Student: The target is an OmpA-like domain-containing protein from a Hydrogenophaga species, with this sequence: MDVPGTSAFDKGRSAVTPGLARQLNDLGKRLESRPTFRVHIVGNGDEGRSDAANRLLAQDRAMSVRDYLLARGADITRLTTEGKAGSRVLELRVEK

The starting binder is a 118-residue nanobody: EVQLQESGGGLVQAGGSLRLSCAASGSLSGIYMMGWYRQAPGKQREVVAVILRDGSTKYVDSVKGRFTISRDNAKNTVYLQMNSLKPEDTAVYYCNVAKSLGFFYNEWGKGTLVTVSS

Predicted structure:
């Protein structure tokens, strides 16, 4: 599941927008019936002035998404995160 | 804005214990989850344990049975009791709050260093 970065987050921000939250709610419902599934979250970030700034923003975005899913009942042991500097797409990789 | 003050880090021998504290102050409305993350050298910051508004707790597998997260609502303080510490637990530990005020976002403490020697 890929979300364009400009749809997922406001520019320069890592807060989960209401639009992204709705997509994450739908994902969460699908995962409730699939307890063995894992989600790897790749945060996006290409808006900074350096690779380091982009990676930090991307990491913060991934962590915001993970924490939102945790609050919605996701299993903490099945969520992983990373930040990808230069990416314009939030990736939610659902894996068996 | 929330201000998070961690304390309780330090140097401890393997098998030892430490208790981390994190006092939250400032704008506390909208907090739905508090937690502890850690960042080992050369690694990304990773979740360790969280406590939800209803008091339920969640732990990553590597710390289950050894670490206990708890909260004192009167003091707006979250604790991490770390027992049976191992060298691989060496990291900077960050306190975290997750908030919902129209958007869903995290606020972070400055971190406290835990070093576990063999």
């Amino acid at each position: 599941m890929d979300v364009p970065g400009t749809s997922a987050f406001d520019k320069g921000r890592s807060a989960v927008t209401p639009g992204l939250a709705r997509q994450l709610n739908d994902l969460g419902k699908r995962l409730e019936s699939r307890p063995t599934f894992r989600v790897h979250i790749v945060g996006n970030g290409d808006e900074g002035r350096s690779d380091a700034a982009n990676r930090l923003l991307a990491q913060d975005r991934a962590m915001s998404v993970r924490d939102y899913l945790l609050a919605r009942g996701a299993d903490i042991t099945r969520l992983t995160t990373e930040g990808k500097a230069g990416s314009r797409v939030l990736e939610l990789r659902v894996e068996k | 804005e929330v201000q998070l003050q961690e304390s309780g880090g330090g140097l401890v021998q393997a098998g030892g214990s430490l208790r981390l504290s994190c006092a939250a102050s400032g704008s506390l409305s909208g907090i739905y989850m508090m937690g502890w993350y850690r960042q080992a050298p050369g690694k990304q910051r990773e979740v360790v344990a969280v406590i939800l508004r209803d008091g339920s707790t969640k732990y990553v597998d590597s710390v289950k049975g050894r670490f206990t997260i708890s909260r004192d609502n009167a003091k707006n303080t979250v604790y991490l009791q770390m027992n049976s510490l191992k060298p691989e637990d060496t990291a900077v530990y960050y306190c975290n709050v997750a908030k919902s005020l129209g958007f869903f976002y995290n606020e972070w403490g400055k971190g406290t260093l835990v070093t576990v020697s063999s």

Where does it sit?

Tutor: All structures and binding effects here are computed predictions, not measurements. Numbering runs sequentially along each chain, with no antibody scheme. The site centres on the target's helix from Gln59 to Ala71, flanked by Asp10 and Ala15 to Pro18 on one side and Gly73 to Thr77 on the other. The binder's CDR3 meets the first flank, while CDR2 and nearby framework meet the second. Between them, binder Met33 and Tyr37 lie against the helix.

Student: Binder Val50 in CDR2 grazes target Leu70 and Ile76, and binder Tyr105 in CDR3 rests on target Ala15. After p.Val50Leu/p.Tyr105Ser, is the binder predicted to attach better?

Tutor: No, far less well, and no reliable pose emerges. Leucine may crowd the interface, or serine may remove useful aromatic packing, but the two edits cannot be separated.

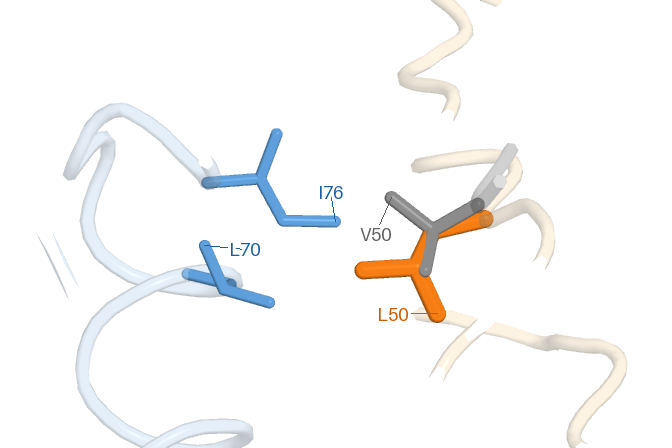
The edit p.Val50Leu near target Leu70 and Ile76, with the old side chain gray, the new one orange and target residues blue. The close-ups each come from a single predicted structure, whose polar contacts are dashed; a bond that most other predictions lack is treated as absent in the text.

Student: Binder Asn106 in CDR3 hydrogen-bonds to target Asp67. Is p.Asn106Tyr expected to enhance or reduce affinity?

Tutor: It is expected to reduce it sharply, leaving no convincing complex. A rigid ring probably cannot reproduce the small amide's bond so close to the helix.

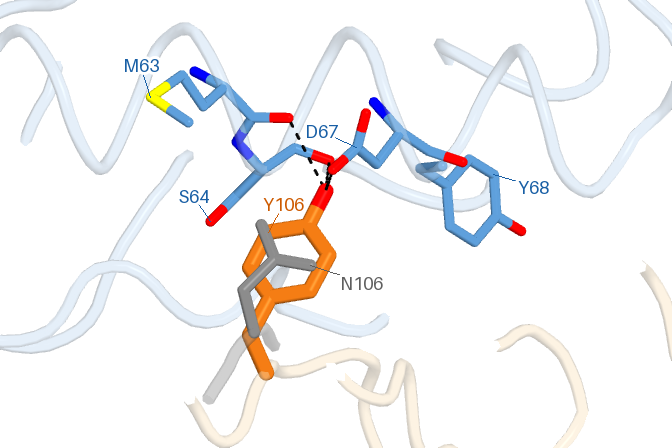
The edit p.Asn106Tyr with target Met63, Ser64, Asp67 and Tyr68.

Student: Binder Val50 lightly touches target Leu70 and Ile76, and Gly102 in CDR3 skims target Pro18. Quick check on p.Val50Tyr/p.Gly102Thr: gain, loss, or wash?

Tutor: A large predicted loss, with no dependable placement. Both edits add bulk where there may be little room, and either could be responsible.

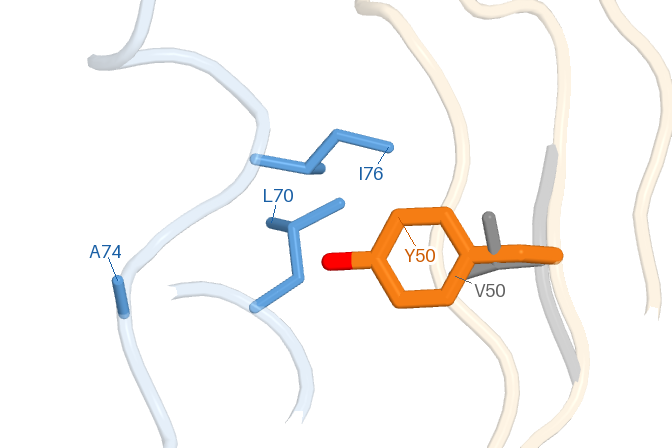
The edit p.Val50Tyr, laid onto the earlier design's pose, with target Leu70, Ala74 and Ile76.

Student: Binder Tyr59 in CDR2 brushes target Ile76 and Thr77, while Phe103 in CDR3 covers target Ala15, Thr17 and Pro18. Does p.Tyr59Glu/p.Phe103Tyr improve modelled attachment?

Tutor: No, it is about as before, so neither edit is kept. Binder Glu59 stays marginal. Tyr103 retains the ring's contacts and adds packing and a hydrogen bond with target Asp10, while binder Asn106 settles against target Asp67. These extra contacts bring no evident net benefit.

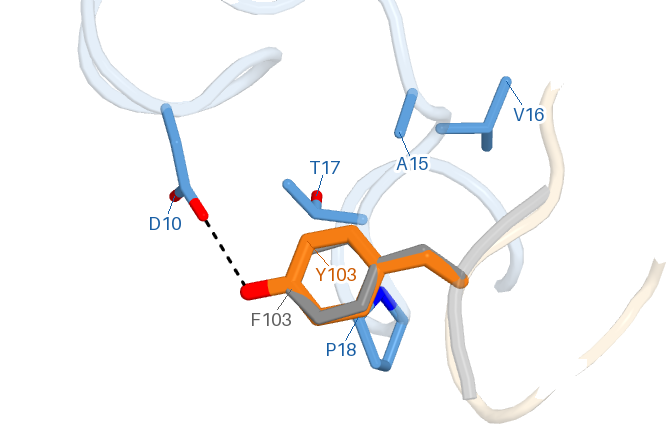
The edit p.Phe103Tyr with target Asp10 and Ala15 to Pro18.

Student: Binder Phe104 in CDR3 shares a backbone hydrogen bond with target Val16 and nestles against Val16, Ala21 and Tyr68. Binder Tyr105 meets target Ala15. Should p.Phe104Val/p.Tyr105Thr enhance or reduce affinity?

Tutor: A severe reduction is expected, and the pose becomes uncertain. Two short, branched side chains plausibly cannot fill the space the rings occupy.

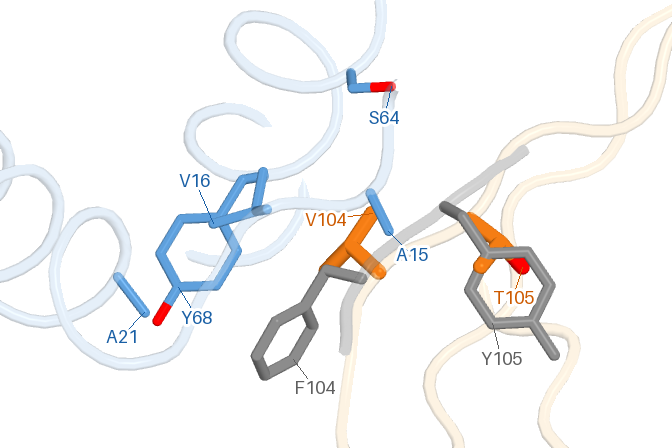
The edits p.Phe104Val/p.Tyr105Thr with target Ala15, Val16, Ala21 and Tyr68.

Student: Binder Asp54 in CDR2 has no lasting target contact, and Phe103 lies over target Ala15, Thr17 and Pro18. Is p.Asp54Asn/p.Phe103Pro a gain, loss, or wash?

Tutor: A heavy computed loss, without a credible pose. Proline could distort the loop beside the backbone bond to target Val16, though the other edit may contribute.

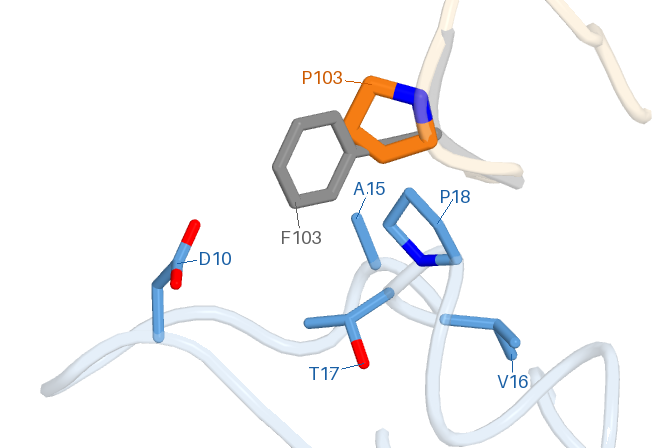
The edit p.Phe103Pro with target Asp10 and Ala15 to Pro18.

Student: Binder Tyr32 in CDR1 leans on target Ala71, and Leu52 in CDR2 just reaches target Leu70 and Ala71. Does the binder attach better after p.Tyr32Phe/p.Leu52Phe?

Tutor: No, it is predicted to attach far less well, with no settled position. A ring at binder position 52 may crowd the helix, or the lost hydroxyl at 32 may matter.

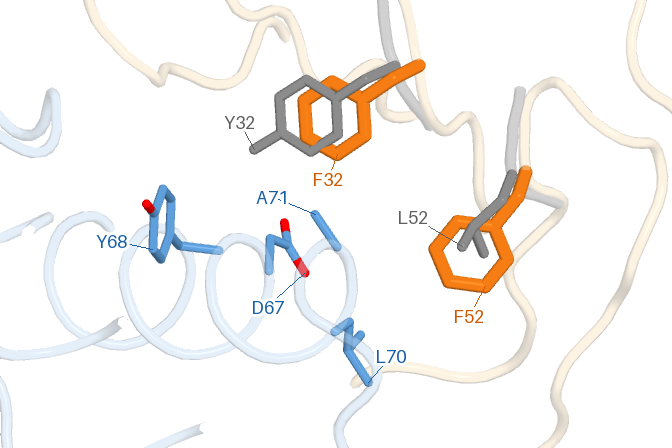
The edits p.Tyr32Phe/p.Leu52Phe with target Asp67, Tyr68, Leu70 and Ala71.

Student: Binder Tyr32 contacts target Ala71, and binder Phe104 contacts target Val16, Ala21 and Tyr68. Is p.Tyr32Leu/p.Phe104Ile expected to be affinity-enhancing or affinity-reducing?

Tutor: Expected to be strongly reducing, with no trustworthy complex. Both replacements are hydrophobic, which suggests that shape also matters at one or both positions.

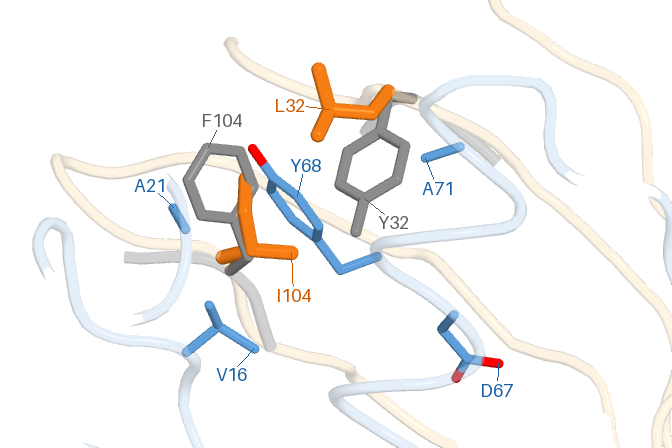
The edits p.Tyr32Leu/p.Phe104Ile with target Val16, Ala21, Tyr68 and Ala71.

Student: Binder Gly102 only skims target Pro18. Quick check on p.Gly102Lys: gain, loss, or wash?

Tutor: A large predicted loss, and the binder cannot be placed reliably. So faint a contact does not explain it. The loop may need a backbone shape that glycine adopts easily, which would also fit the threonine variant.

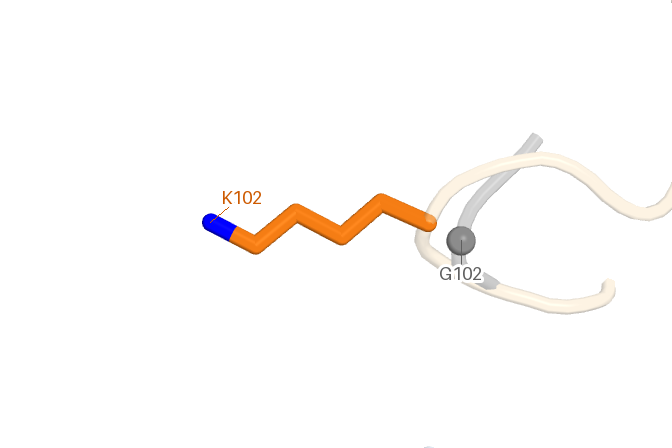
The edit p.Gly102Lys, with no target residue close enough to draw.

Student: Binder Leu52 grazes target Leu70 and Ala71. Does p.Leu52Val make the binder attach better?

Tutor: No, modelled attachment is weaker. Val52 has no persistent target contact, although binder Asn106 gains a hydrogen bond to target Ser64. Valine seems too short to reach the helix.

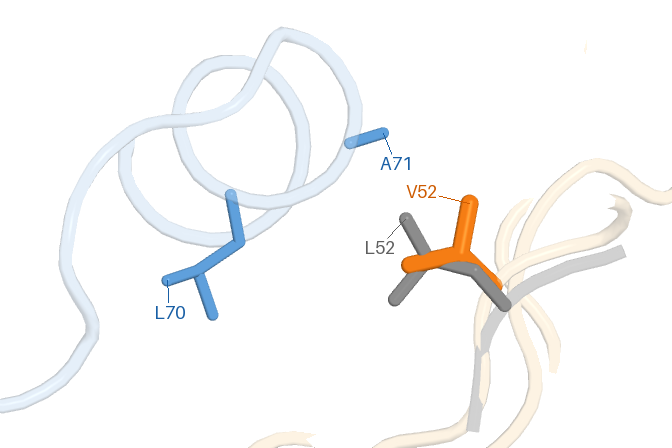
The edit p.Leu52Val with target Leu70 and Ala71.

Student: Binder Tyr105 sits against target Ala15. Is p.Tyr105His expected to enhance or reduce affinity?

Tutor: To reduce it greatly, with no well-defined predicted pose. The smaller, more polar ring may support the contact or the loop poorly. That fits the serine and threonine variants too. The starting design remains the running best.

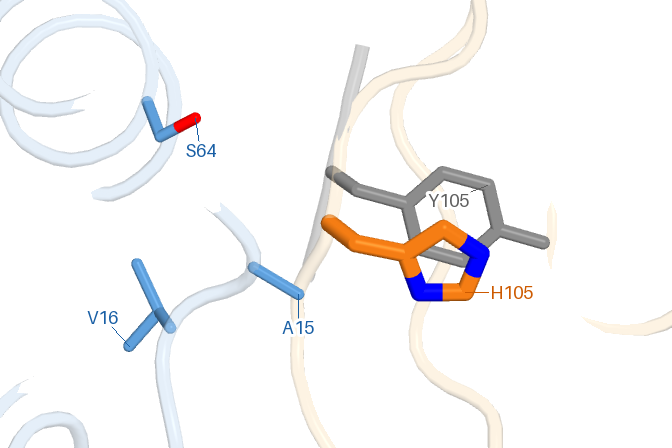
The edit p.Tyr105His with target Ala15, Val16 and Ser64.

Student: Binder Lys58 in CDR2 hydrogen-bonds to the backbone of target Ala74 and lies along Ile76. Is p.Lys58Gln a gain, loss, or wash?

Tutor: A large predicted gain, making this the running best. Gln58 bonds to the backbone of both target Ala74 and Ile76, and packs against Asp75 and Ile76. An amide can donate and accept hydrogen bonds, so it probably suits exposed backbone better than lysine, which only donates. Elsewhere, binder Met33 replaces Tyr32 against target Ala71, and binder Tyr37 loses its hold on target Arg66.

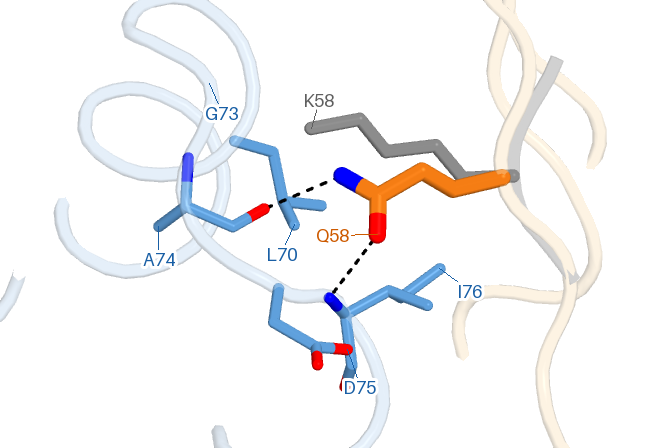
The edit p.Lys58Gln with target Leu70 and Gly73 to Ile76.

Student: Binder Gln58 now holds the backbone of target Ala74 and Ile76. After p.Gln58Ala, is attachment better?

Tutor: No, it is predicted to be far weaker, with no reliable pose. A methyl group can make neither bond, supporting the idea that this position needs polar reach. Gln58 stays.

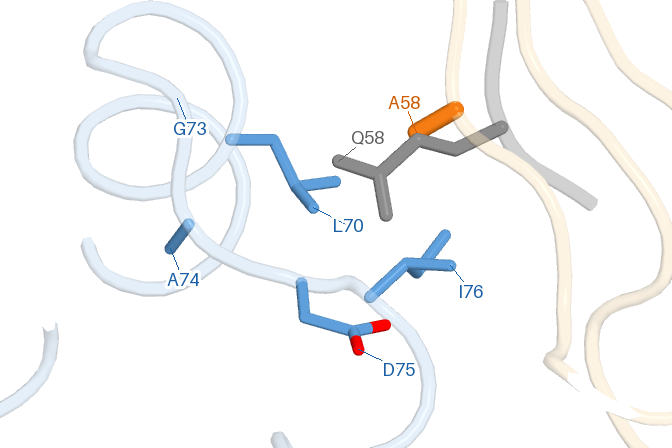
The edit p.Gln58Ala with target Leu70 and Gly73 to Ile76.

Student: In the running best, binder Phe104 bonds to the backbone of target Val16 and packs among Val16, Asp67, Tyr68 and Ala71. Should p.Phe104Tyr enhance or reduce affinity?

Tutor: It is expected to reduce it. Tyr104 keeps the backbone bond and still meets target Val16 and Tyr68, but trades Asp67 and Ala71 for Ala21. Binder Tyr32 returns to target Ala71. The hydroxyl may shift the ring within this largely nonpolar pocket.

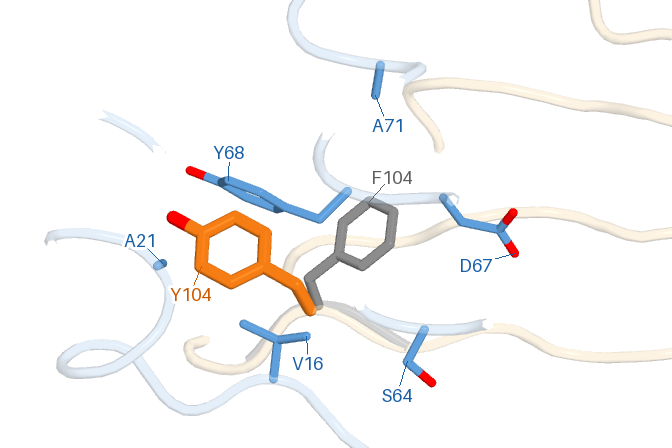
The edit p.Phe104Tyr with target Val16, Ala21, Asp67, Tyr68 and Ala71.

Student: Binder Asn106 touches and hydrogen-bonds to target Asp67. Quick check on p.Asn106Arg: gain, loss, or wash?

Tutor: A computed gain, and it joins Gln58 in the running best. Arg106 forms salt bridges with target Asp60 and Asp67, bonds to the Asp60 backbone, and lies along Ser64 and Asp67. A long, flexible, positive side chain plausibly spans this acidic helix face as tyrosine cannot.

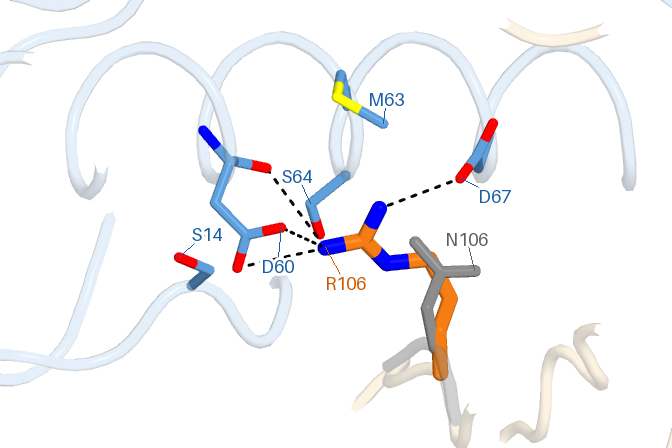
The edit p.Asn106Arg with target Asp60, Met63, Ser64 and Asp67.

Student: Binder Phe103 now covers target Asp10, Ala15, Thr17 and Pro18, and binder Phe104 sits between target Val16 and the helix. Does p.Phe103Glu/p.Phe104Trp improve attachment?

Tutor: No, predicted attachment is weaker. Glu103 merely brushes target Val16, and Trp104 rests on target Ser64 and Asp67 without the backbone bond. Binder Arg106 loses its salt bridge to target Asp60 and its packing against Asp67. New contacts from binder Leu101 to target Arg72 and binder Trp108 to target Met63 apparently do not compensate. Tryptophan may be too bulky, or target Asp10 may repel glutamate.

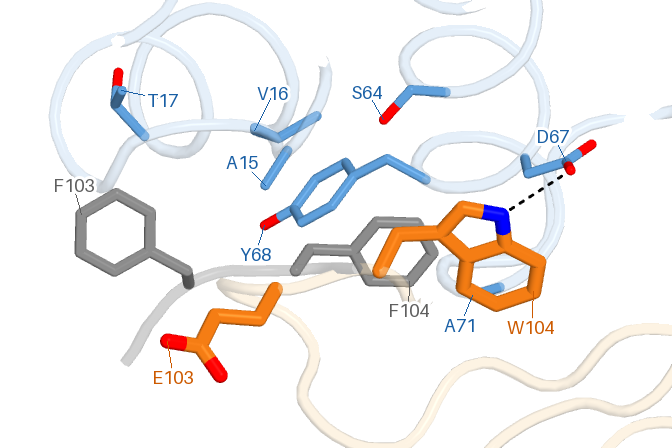
The edits p.Phe103Glu/p.Phe104Trp with target Val16, Ser64, Asp67 and Tyr68.

Student: With binder Phe103 still over target Asp10, Ala15, Thr17 and Pro18, is p.Phe103Ser expected to enhance or reduce affinity?

Tutor: Expected to do neither, and it is not kept. Ser103 makes only faint contacts along target Ala15 to Pro18. The ring seems dispensable, so its removal alone probably does not explain the proline and glutamate variants.

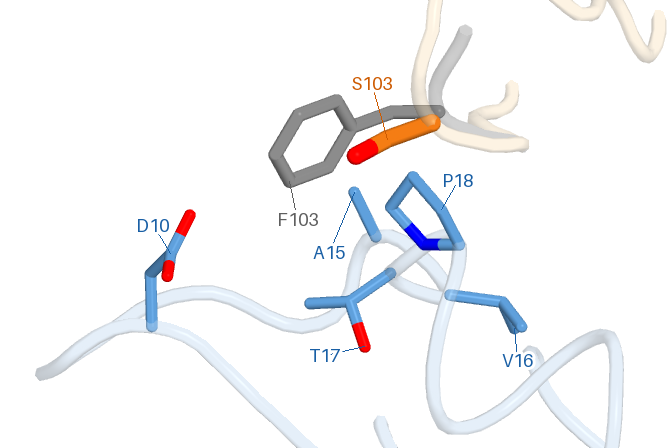
The edit p.Phe103Ser with target Asp10 and Ala15 to Pro18.

Student: Binder Tyr32 now lacks a stable target contact, while Phe103 covers that same patch. Is p.Tyr32Gln/p.Phe103Tyr a gain, loss, or wash?

Tutor: A predicted gain, and both edits enter the running best. Gln32 grazes target Ala71, and Tyr103 preserves the ring's packing while hydrogen-bonding to target Asp10. That bond may help, but neither edit is isolated, and the earlier variant containing Tyr103 comes out level.

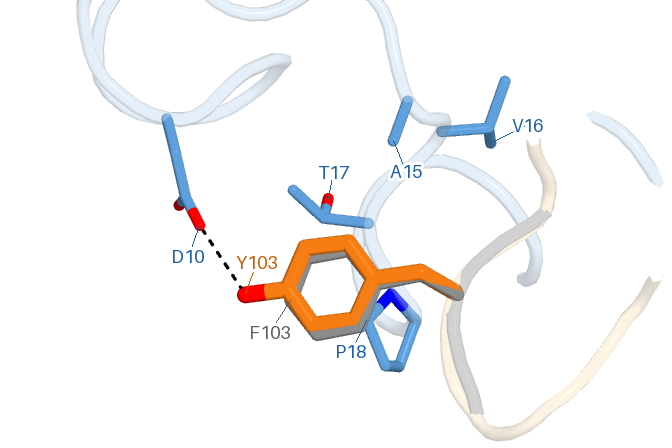
The edit p.Phe103Tyr with target Asp10 and Ala15 to Pro18.

Student: Which design is best overall?

Tutor: The one carrying p.Tyr32Gln/p.Lys58Gln/p.Phe103Tyr/p.Asn106Arg. It has a confidently modelled interface and is predicted to bind far better than the start. Its sequence is: EVQLQESGGGLVQAGGSLRLSCAASGSLSGIQMMGWYRQAPGKQREVVAVILRDGSTQYVDSVKGRFTISRDNAKNTVYLQMNSLKPEDTAVYYCNVAKSLGYFYREWGKGTLVTVSS

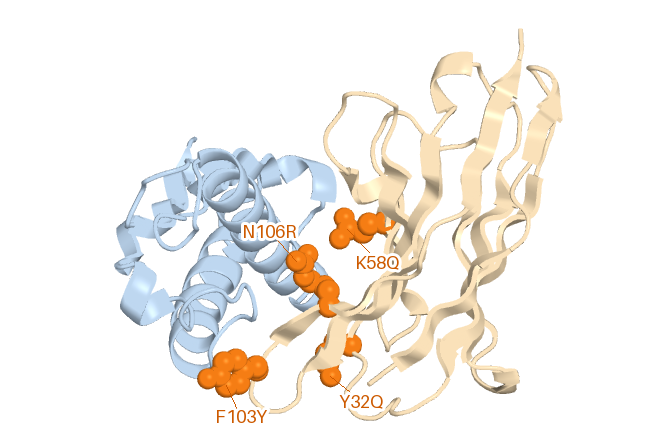
The whole final complex, with the target pale blue, the binder pale orange and side chains that differ from the start as orange spheres.

Student: What does this target want from a binder?

Tutor: The predictions favor polar anchors matched to the surface: glutamine at binder position 58 for the backbone of target Ala74 and Ile76, and arginine at 106 for target Asp60 and Asp67. They also favor binder Phe104 between target Val16 and the helix, with its backbone bond intact, and Gly102 and Tyr105 preserved nearby. Binder position 103 is more tolerant, accepting serine, although the best design pairs tyrosine there with Gln32.

Around these, binder Met33 and Leu52 cover the helix near target Ala71, and binder Tyr37 bonds to target Asp67. Binder Val47 and Val60 meet target Ile76. Of these supporting residues only Leu52 is varied, so the others' importance is inferred from contacts.

The predictions argue against shortening binder residue 52, alanine at 58, lysine at 102, histidine at 105, and tyrosine at 104 or 106. Extra bulk at 50 or 52, proline or glutamate at 103, and branched side chains or tryptophan at 104 also look unfavorable, though that evidence comes only from paired edits.